# Side-chain swaps at a nanobody interface with a helical target

A phenylalanine on one of the target's helices lay between two loops of the starting nanobody, touched by both CDR2 and CDR3. The target was SH3 domain and tetratricopeptide repeat-containing protein 1-like, from Euteleostomi, possibly a single domain of it. All structures and binding outcomes described here were computed, and none came from an experiment.

Target sequence: MFDEETLYYARVYQTLGDIIFYDLKDPHDAAGYYHLALAAAMDLGNKRSQLQLCTRLATIYHNFLTDRELSLFFYQKARACAAELNVRRINISRDQQLSSASQYKANGP

Starting nanobody: QVQLVESGGSLVQPGGSLRLSCAASGRTSRIDVIGWFRQAPGKEREFVAAIIWKTGMTNYADSAKGRFTLSRDNTKNTVYLQMNSLKPDDTAVYYCAAQVPLRGLSGEEHYDYWGQGTQVTVSS

Predicted starting complex, target first:
């Protein structure tokens, strides 16, 4: 079911996504690697990683790629993951949750 | 480049079940999404369900939620739409479609390749 190869790919793809997003400033290619990391997180059943990756993808589609449907889709998937983890309902508004990645854009104009 | 072939459409009784298949061939490694749409006589084509190929994550129209299940078989490049609790309102031609670049899942304008369609008839 799960194997060492899947664990390895999950970490590598998430790291590549982070480098491409934050250092290379390429949200489109970063989203591609975050999708690969998400696929691995789903194969592993890792709900916490799924929550993190879905939230990041929702934020990227909202703020950088201008795809409201995909943003909403990943936001709703993130909410589902949060509910499964018995995380308290997010008290922050949906806009605050979507803007949490803005902290990673500290070097904007 | 990408060819899609639907199969499995037939006549079924209300309350029955049916499984549709969408077989993809050609440059299938580029497919980001497989979706199902349907068109009833005199109606506009409407979104039914979509699956993101790499993750297996699915999105369903409200009319399909709870009754239809979309799944994939990576070894056969095939997507299945399991339709349960069928109603006469489900009578339509069902189309399989593929997105090459990932975009919004429900807009038919986002789908680059289309199959020929398979007829589902729920008689009553």
């Amino acid at each position: 079911m799960f194997d060492e190869e899947t664990l390895y790919y999950a970490r590598v793809y998430q790291t590549l996504g982070d480098i491409i997003f934050y250092d290379l400033k390429d949200p489109h290619d970063a989203a591609g690697y975050y999708h690969l990391a998400l696929a691995a997180a789903m194969d592993l059943g890792n709900k916490r990683s799924q929550l993190q990756l879905c939230t990041r993808l929702a934020t990227i589609y909202h703020n950088f790629l201008t795809d409201r449907e995909l943003s909403l889709f990943f936001y709703q998937k993130a909410r589902a993951c949060a509910a499964e983890l018995n995380v308290r309902r997010i008290n922050i508004s949906r806009d605050q949750q979507l803007s949490s990645a803005s902290q990673y854009k500290a070097n904007g104009p | 480049q990408v060819q899609l072939v639907e199969s499995g459409g037939s006549l079924v009784q209300p309350g029955g079940s049916l499984r549709l298949s969408c077989a993809a061939s050609g440059r299938t490694s580029r497919i980001d999404v497989i979706g199902w749409f349907r068109q009833a006589p005199g109606k506009e084509r409407e979104f039914v369900a979509a699956i993101i190929w790499k993750t297996g994550m699915t999105n369903y129209a409200d009319s399909a939620k709870g009754r239809f299940t979309l799944s994939r078989d990576n070894t056969k490049n095939t997507v299945y739409l399991q339709m349960n609790s069928l109603k006469p309102d489900d009578t339509a031609v069902y189309y399989c479609a593929a997105q090459v670049p990932l975009r919004g899942l429900s807009g038919e304008e986002h789908y680059d390749y289309w199959g020929q369609g398979t007829q589902v008839t729920v008689s009553s």

Residues were numbered sequentially along each chain, not by an antibody scheme. The binder's CDR2 covered a largely hydrophobic patch that included the target's Leu36, Leu38, Ala39, Met42 and the shared phenylalanine, Phe73. CDR3 touched the target's His35, Leu70 and Phe73 and hydrogen-bonded to its Asp67 and Glu69. Each step was made on, and compared with, the working design, meaning the best one so far.

## The surface around target Phe73

Step 1 changed the binder's leucine 105 to isoleucine, and computed binding went down sharply. Like leucine, isoleucine lay against the target's Leu70 and Phe73 and kept a backbone hydrogen bond to Glu69. The contacts did not explain the loss.

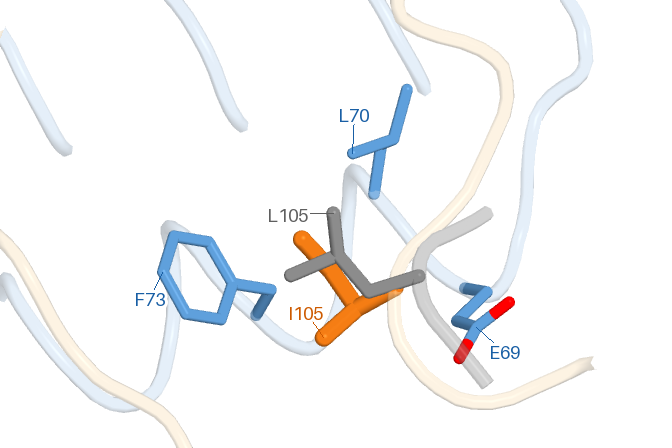
Leucine 105 to isoleucine beside target Glu69, Leu70 and Phe73, with the old side chain gray, the new one orange and target residues blue. The close-ups each come from a single predicted structure, whose polar contacts are dashed; the text goes by what most predictions agree on, which may be fewer bonds.

Step 2 swapped isoleucine 52 to leucine in CDR2, and predicted affinity increased. Isoleucine had touched the target's Phe73, whereas leucine also reached Phe74, and the binder's Thr55 gained contact with target Met42. Branching farther from the backbone probably let leucine fit the aromatic pair better. Leu52 was carried forward.

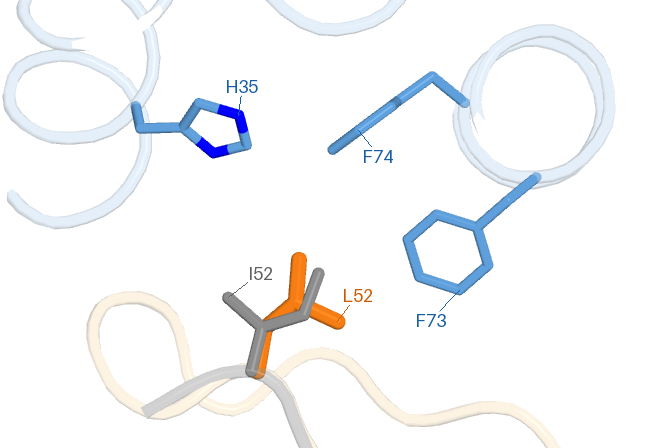
Isoleucine 52 to leucine, with target His35, Phe73 and Phe74.

In step 3, leucine 52 to tryptophan and threonine 55 to valine gave what was expected to be a much weaker binder. No reliable complex emerged. The binder's Leu52 had rested on target Phe73 and Phe74, and its Thr55 on Leu38, Ala39 and Met42. Tryptophan may have been too large, but valine also removed a hydroxyl, and the effects could not be separated.

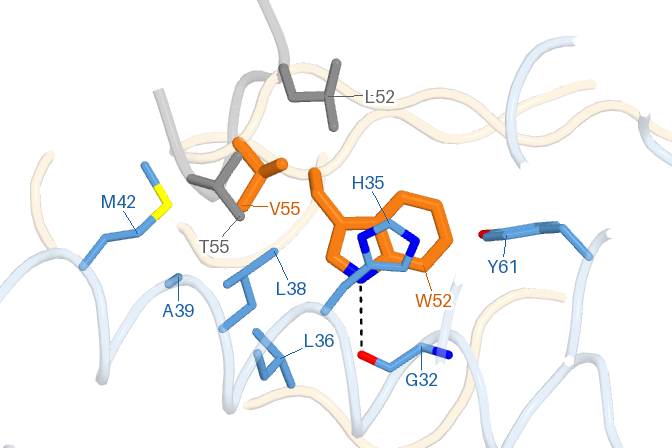
Leucine 52 to tryptophan and threonine 55 to valine, with target His35, Leu36, Leu38, Ala39, Met42 and Tyr61.

## CDR3 beside target Asp67 and Glu69

Step 4 paired arginine 103 to leucine with leucine 105 to phenylalanine, and predicted affinity decreased steeply. The binding arrangement became uncertain. The binder's Arg103 had only grazed target Asp67 and Leu70, while Leu105 had sat against Leu70 and Phe73. Crowding by the new ring or loss of positive charge near an acidic patch could have contributed.

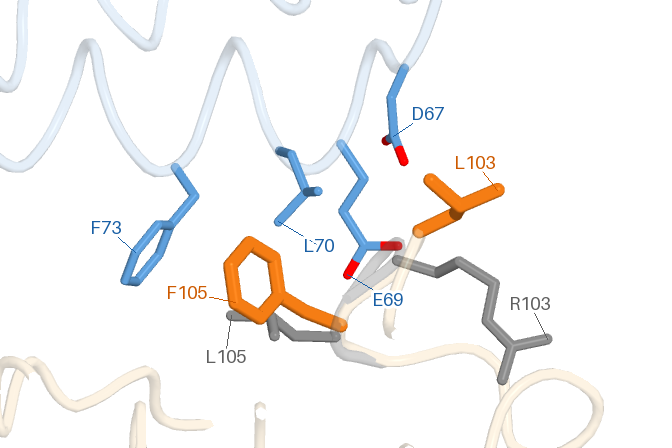
Arginine 103 to leucine and leucine 105 to phenylalanine, overlaid on the earlier pose with target Asp67, Glu69, Leu70 and Phe73.

Step 5, arginine 103 to proline with serine 106 to threonine, also sent computed binding far down. This variant could not be placed dependably on the target. The binder's Ser106 had hydrogen-bonded to target Glu69 through its backbone and side chain. Proline restricts a loop and threonine adds a branch beside the backbone, so either might have disturbed that geometry.

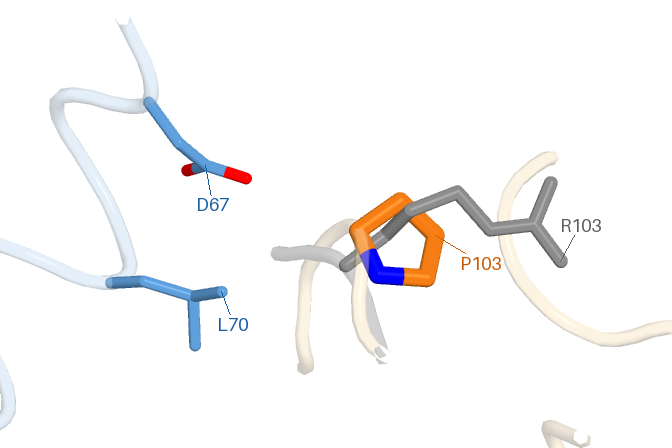
Arginine 103 to proline, overlaid on the earlier pose with target Asp67 and Leu70.

## The edge near target His35 and Leu36

Step 6 combined lysine 54 to isoleucine with proline 101 to glutamate, and the result was expected to be a stronger binder. Lysine had touched the target's Leu36, and isoleucine added His35, although the binder's Thr55 lost contact with target Met42. Binder position 101 made no steady contact before or after. A compact hydrophobic side chain plausibly suited Leu36, but neither swap was tested alone. Both entered the working design.

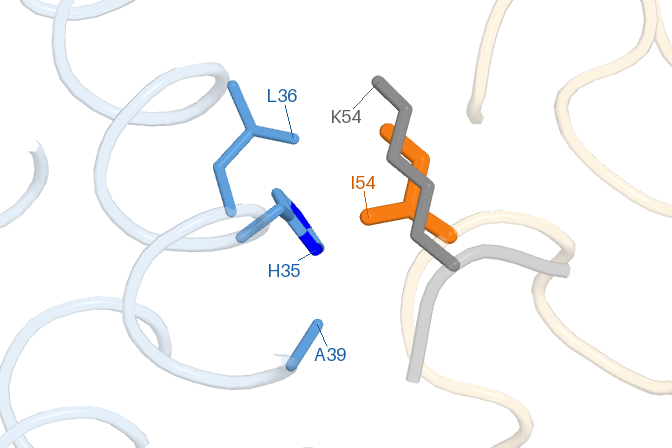
Lysine 54 to isoleucine, with target His35, Leu36 and Ala39.

## The CDR3 backbone and its side chains

Step 7 changed leucine 105 to proline, and predicted affinity decreased. Proline has no backbone NH to donate, and the hydrogen bond to the target's Glu69 disappeared. The ring touched Glu69 but gave up leucine's contacts with Leu70 and Phe73, so both polar and hydrophobic losses probably mattered.

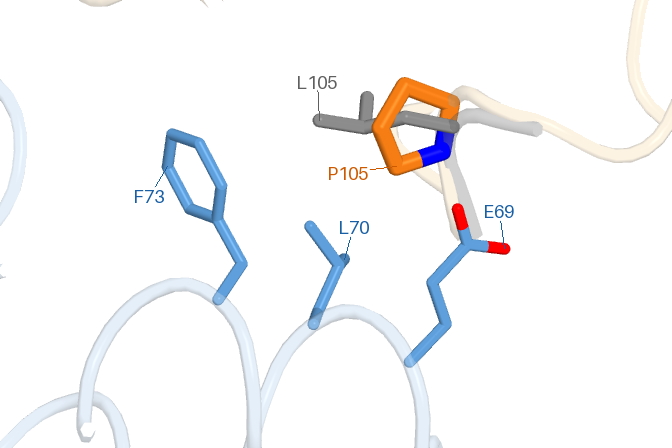
Leucine 105 to proline, with target Glu69, Leu70 and Phe73.

With serine 106 to glutamate in step 8, computed binding stayed about level. The backbone hydrogen bond to the target's Glu69 survived, while serine's side-chain bond gave way to close contact between like charges. This tolerance suggested that the backbone mattered more than the hydroxyl. The working design kept Ser106.

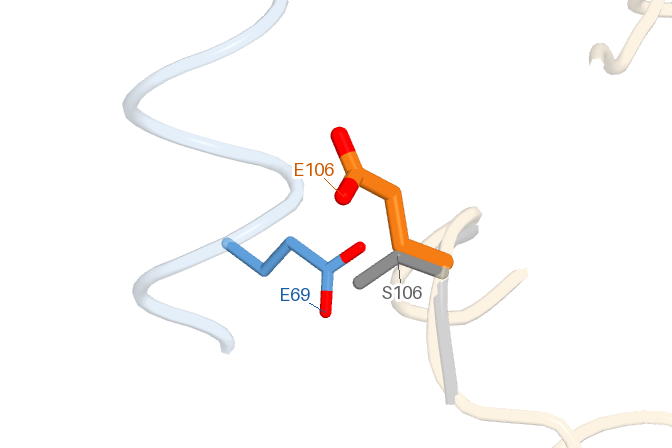
Serine 106 to glutamate, with target Glu69.

Step 9 introduced arginine 103 to phenylalanine and glycine 104 to valine, and predicted affinity fell far. No trustworthy complex was obtained. The binder's Gly104 had formed a backbone hydrogen bond to target Asp67, and valine may have been unable to adopt the same conformation. The loss of Arg103 could also have contributed.

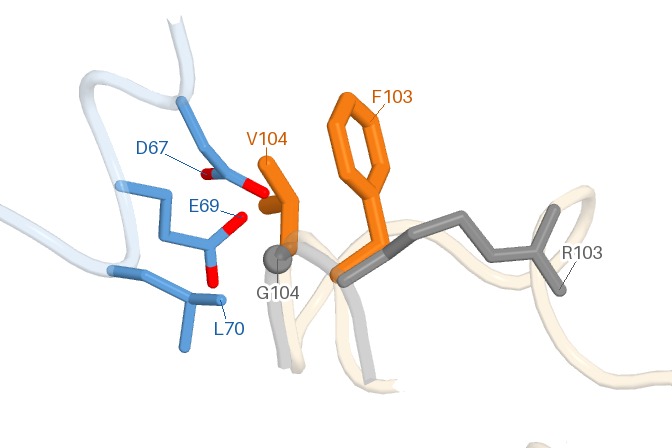
Arginine 103 to phenylalanine and glycine 104 to valine, overlaid on the earlier pose with target Asp67, Glu69 and Leu70.

Step 10 repeated leucine 105 to isoleucine on the updated working design, and computed binding was essentially unchanged. Isoleucine again preserved the contacts with target Glu69, Leu70 and Phe73, although the binder's Leu52 lost target Phe74 and its Leu102 lost target His35. The contrast with step 1 implied dependence on the surrounding sequence, or uncertainty in the prediction. Leu105 was retained.

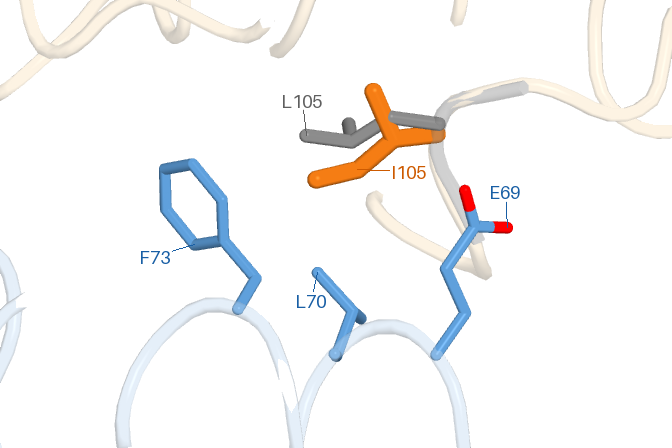
Leucine 105 to isoleucine, with target Glu69, Leu70 and Phe73.

After glycine 104 to asparagine in step 11, the design was expected to be a far weaker binder. Asparagine kept the backbone bond to target Asp67 and also touched and hydrogen-bonded to Glu69. The binder's Glu101 gained a bond to target His28, while its Ile54 lost target His35. The added bonds did not account for the decline, but, as with valine, a side chain here may have strained the loop.

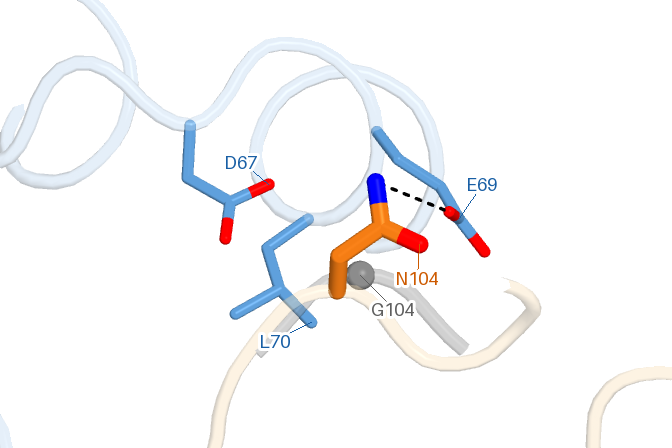
Glycine 104 to asparagine, with target Asp67, Glu69 and Leu70.

## The CDR2 tip and CDR1

Step 12 swapped threonine 55 to tyrosine, and computed binding went down. Tyrosine kept threonine's contacts with target Leu38 and Ala39, reached Met42 and His35, and hydrogen-bonded to the latter. However, the binder's Ile54 lost target His35 and Leu36, suggesting that the ring gained its contacts by displacing a neighbor.

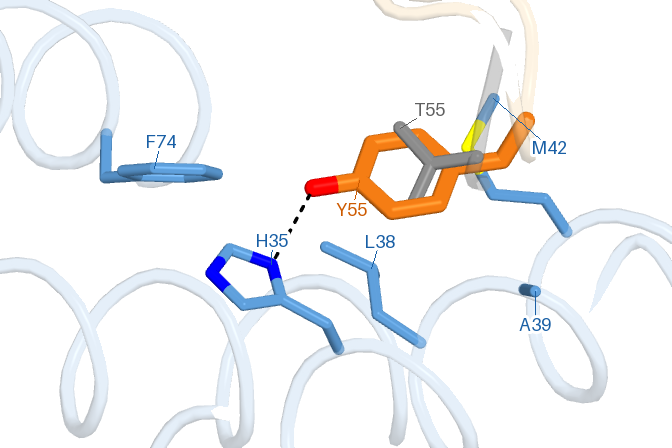
Threonine 55 to tyrosine, with target His35, Leu38, Ala39, Met42 and Phe74.

Isoleucine 54 to valine, in step 13, left predicted affinity about where it was. Valine touched the target's His35 and Leu36 as isoleucine had, so the extra carbon appeared dispensable. Ile54 stayed in the working design.

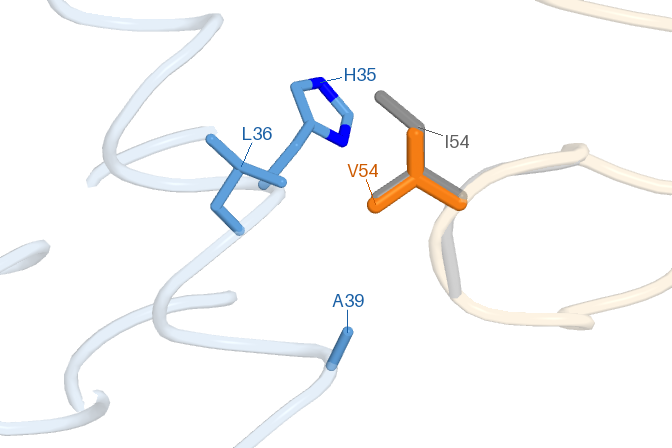
Isoleucine 54 to valine, with target His35, Leu36 and Ala39.

Step 14 changed aspartate 32 to lysine in CDR1, and computed binding went up. Neither residue touched the target steadily, so direct contacts offered no explanation. The charge reversal may have altered longer-range electrostatics or the binder's own loops. Lys32 was carried forward.

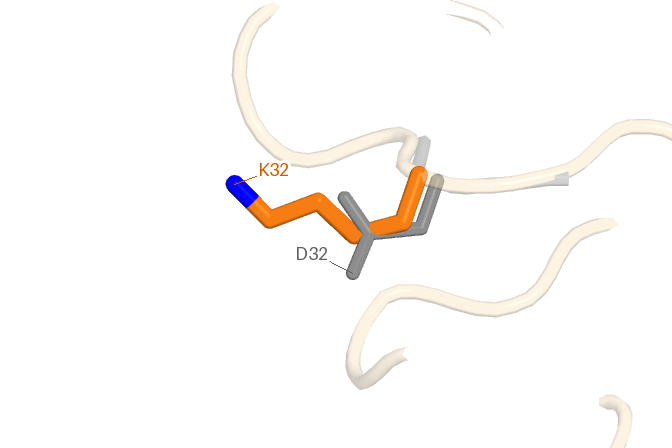
Aspartate 32 to lysine, with no target residue close enough to be drawn.

Step 15 made the swap isoleucine 54 to tyrosine, and predicted affinity decreased. In the working design, isoleucine now rested only on the target's Leu36. Tyrosine merely brushed Leu36 and Ala39, although the binder's Thr55 regained target Met42. The ring seemed to fit this edge less well than a compact aliphatic group.

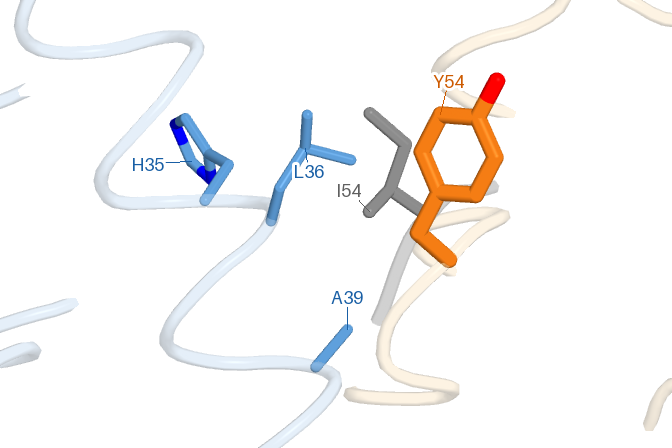
Isoleucine 54 to tyrosine, with target His35, Leu36 and Ala39.

## The loops flanking target Leu70 and Phe73

Step 16 joined arginine 103 to glycine with leucine 105 to proline, and computed binding dropped substantially. Glycine, like arginine, only skimmed target Asp67 and Leu70. Proline again touched Glu69 but lost the hydrogen bond to it and the contacts with Leu70 and Phe73. The binder's Gly104 also lost its bond to target Asp67. The decline exceeded that in step 7, hinting that Arg103 supported the loop, though the working design had since changed.

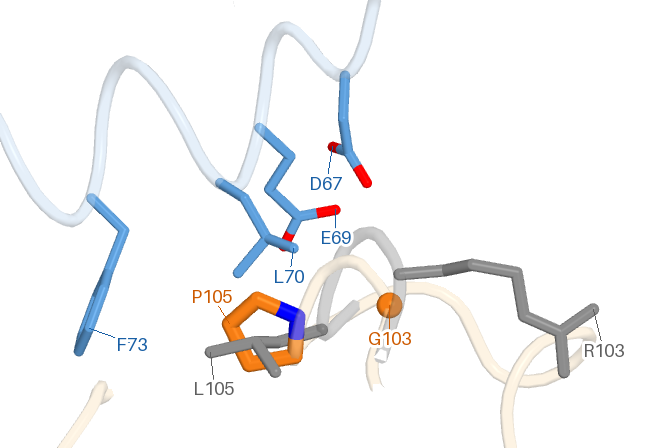
Arginine 103 to glycine and leucine 105 to proline, with target Asp67, Glu69, Leu70 and Phe73.

In step 17, leucine 52 to tyrosine produced a large decrease in predicted affinity. Leucine had fitted against the target's Phe73 and Phe74, whereas the tyrosine variant had no credible bound arrangement. Consistent with the tryptophan in step 3, this suggested too little room for a large ring.

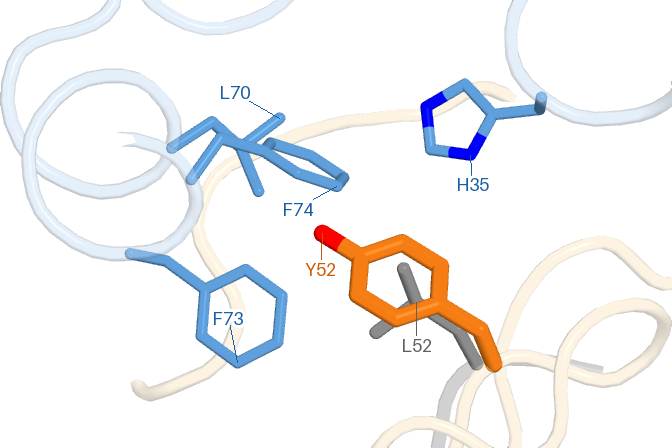
Leucine 52 to tyrosine, with target His35, Leu70, Phe73 and Phe74.

## The resulting interface

The best design came from step 14 and carried aspartate 32 to lysine, isoleucine 52 to leucine, lysine 54 to isoleucine and proline 101 to glutamate. It was expected to be a much stronger binder than the start, and its interface was predicted with confidence.

Final nanobody: QVQLVESGGSLVQPGGSLRLSCAASGRTSRIKVIGWFRQAPGKEREFVAAILWITGMTNYADSAKGRFTLSRDNTKNTVYLQMNSLKPDDTAVYYCAAQVELRGLSGEEHYDYWGQGTQVTVSS

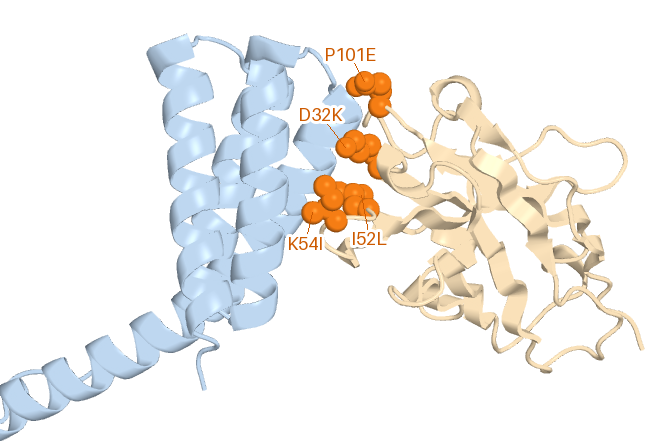
The whole final complex, with the target pale blue, the binder pale orange and side chains that differ from the start as orange spheres.

In CDR2, the predictions favored leucine at 52 against target Phe73 and Phe74, isoleucine or valine at 54 against Leu36, and the small Thr55 over Leu38 and Ala39. Tyrosine lowered computed binding at each of these positions. The binder's Met57, Thr58, Asn59 and Leu102 were never varied but completed the interface, with Met57 spanning target Leu38, Met42, Phe73 and Lys77.

In CDR3, the predictions favored backbone hydrogen bonds from Gly104 to target Asp67 and from positions 105 and 106 to target Glu69. Leucine was the most dependable choice at 105, against target Leu70 and Phe73, while 106 accepted serine or glutamate. Every variant lacking the binder's Arg103 fared far worse, though each carried another swap. Away from direct contact, lysine was preferred to aspartate at binder position 32. Overall, the predictions favored compact aliphatic side chains on the target's helices, and argued against large rings in CDR2, a side chain at 104 and proline at 105.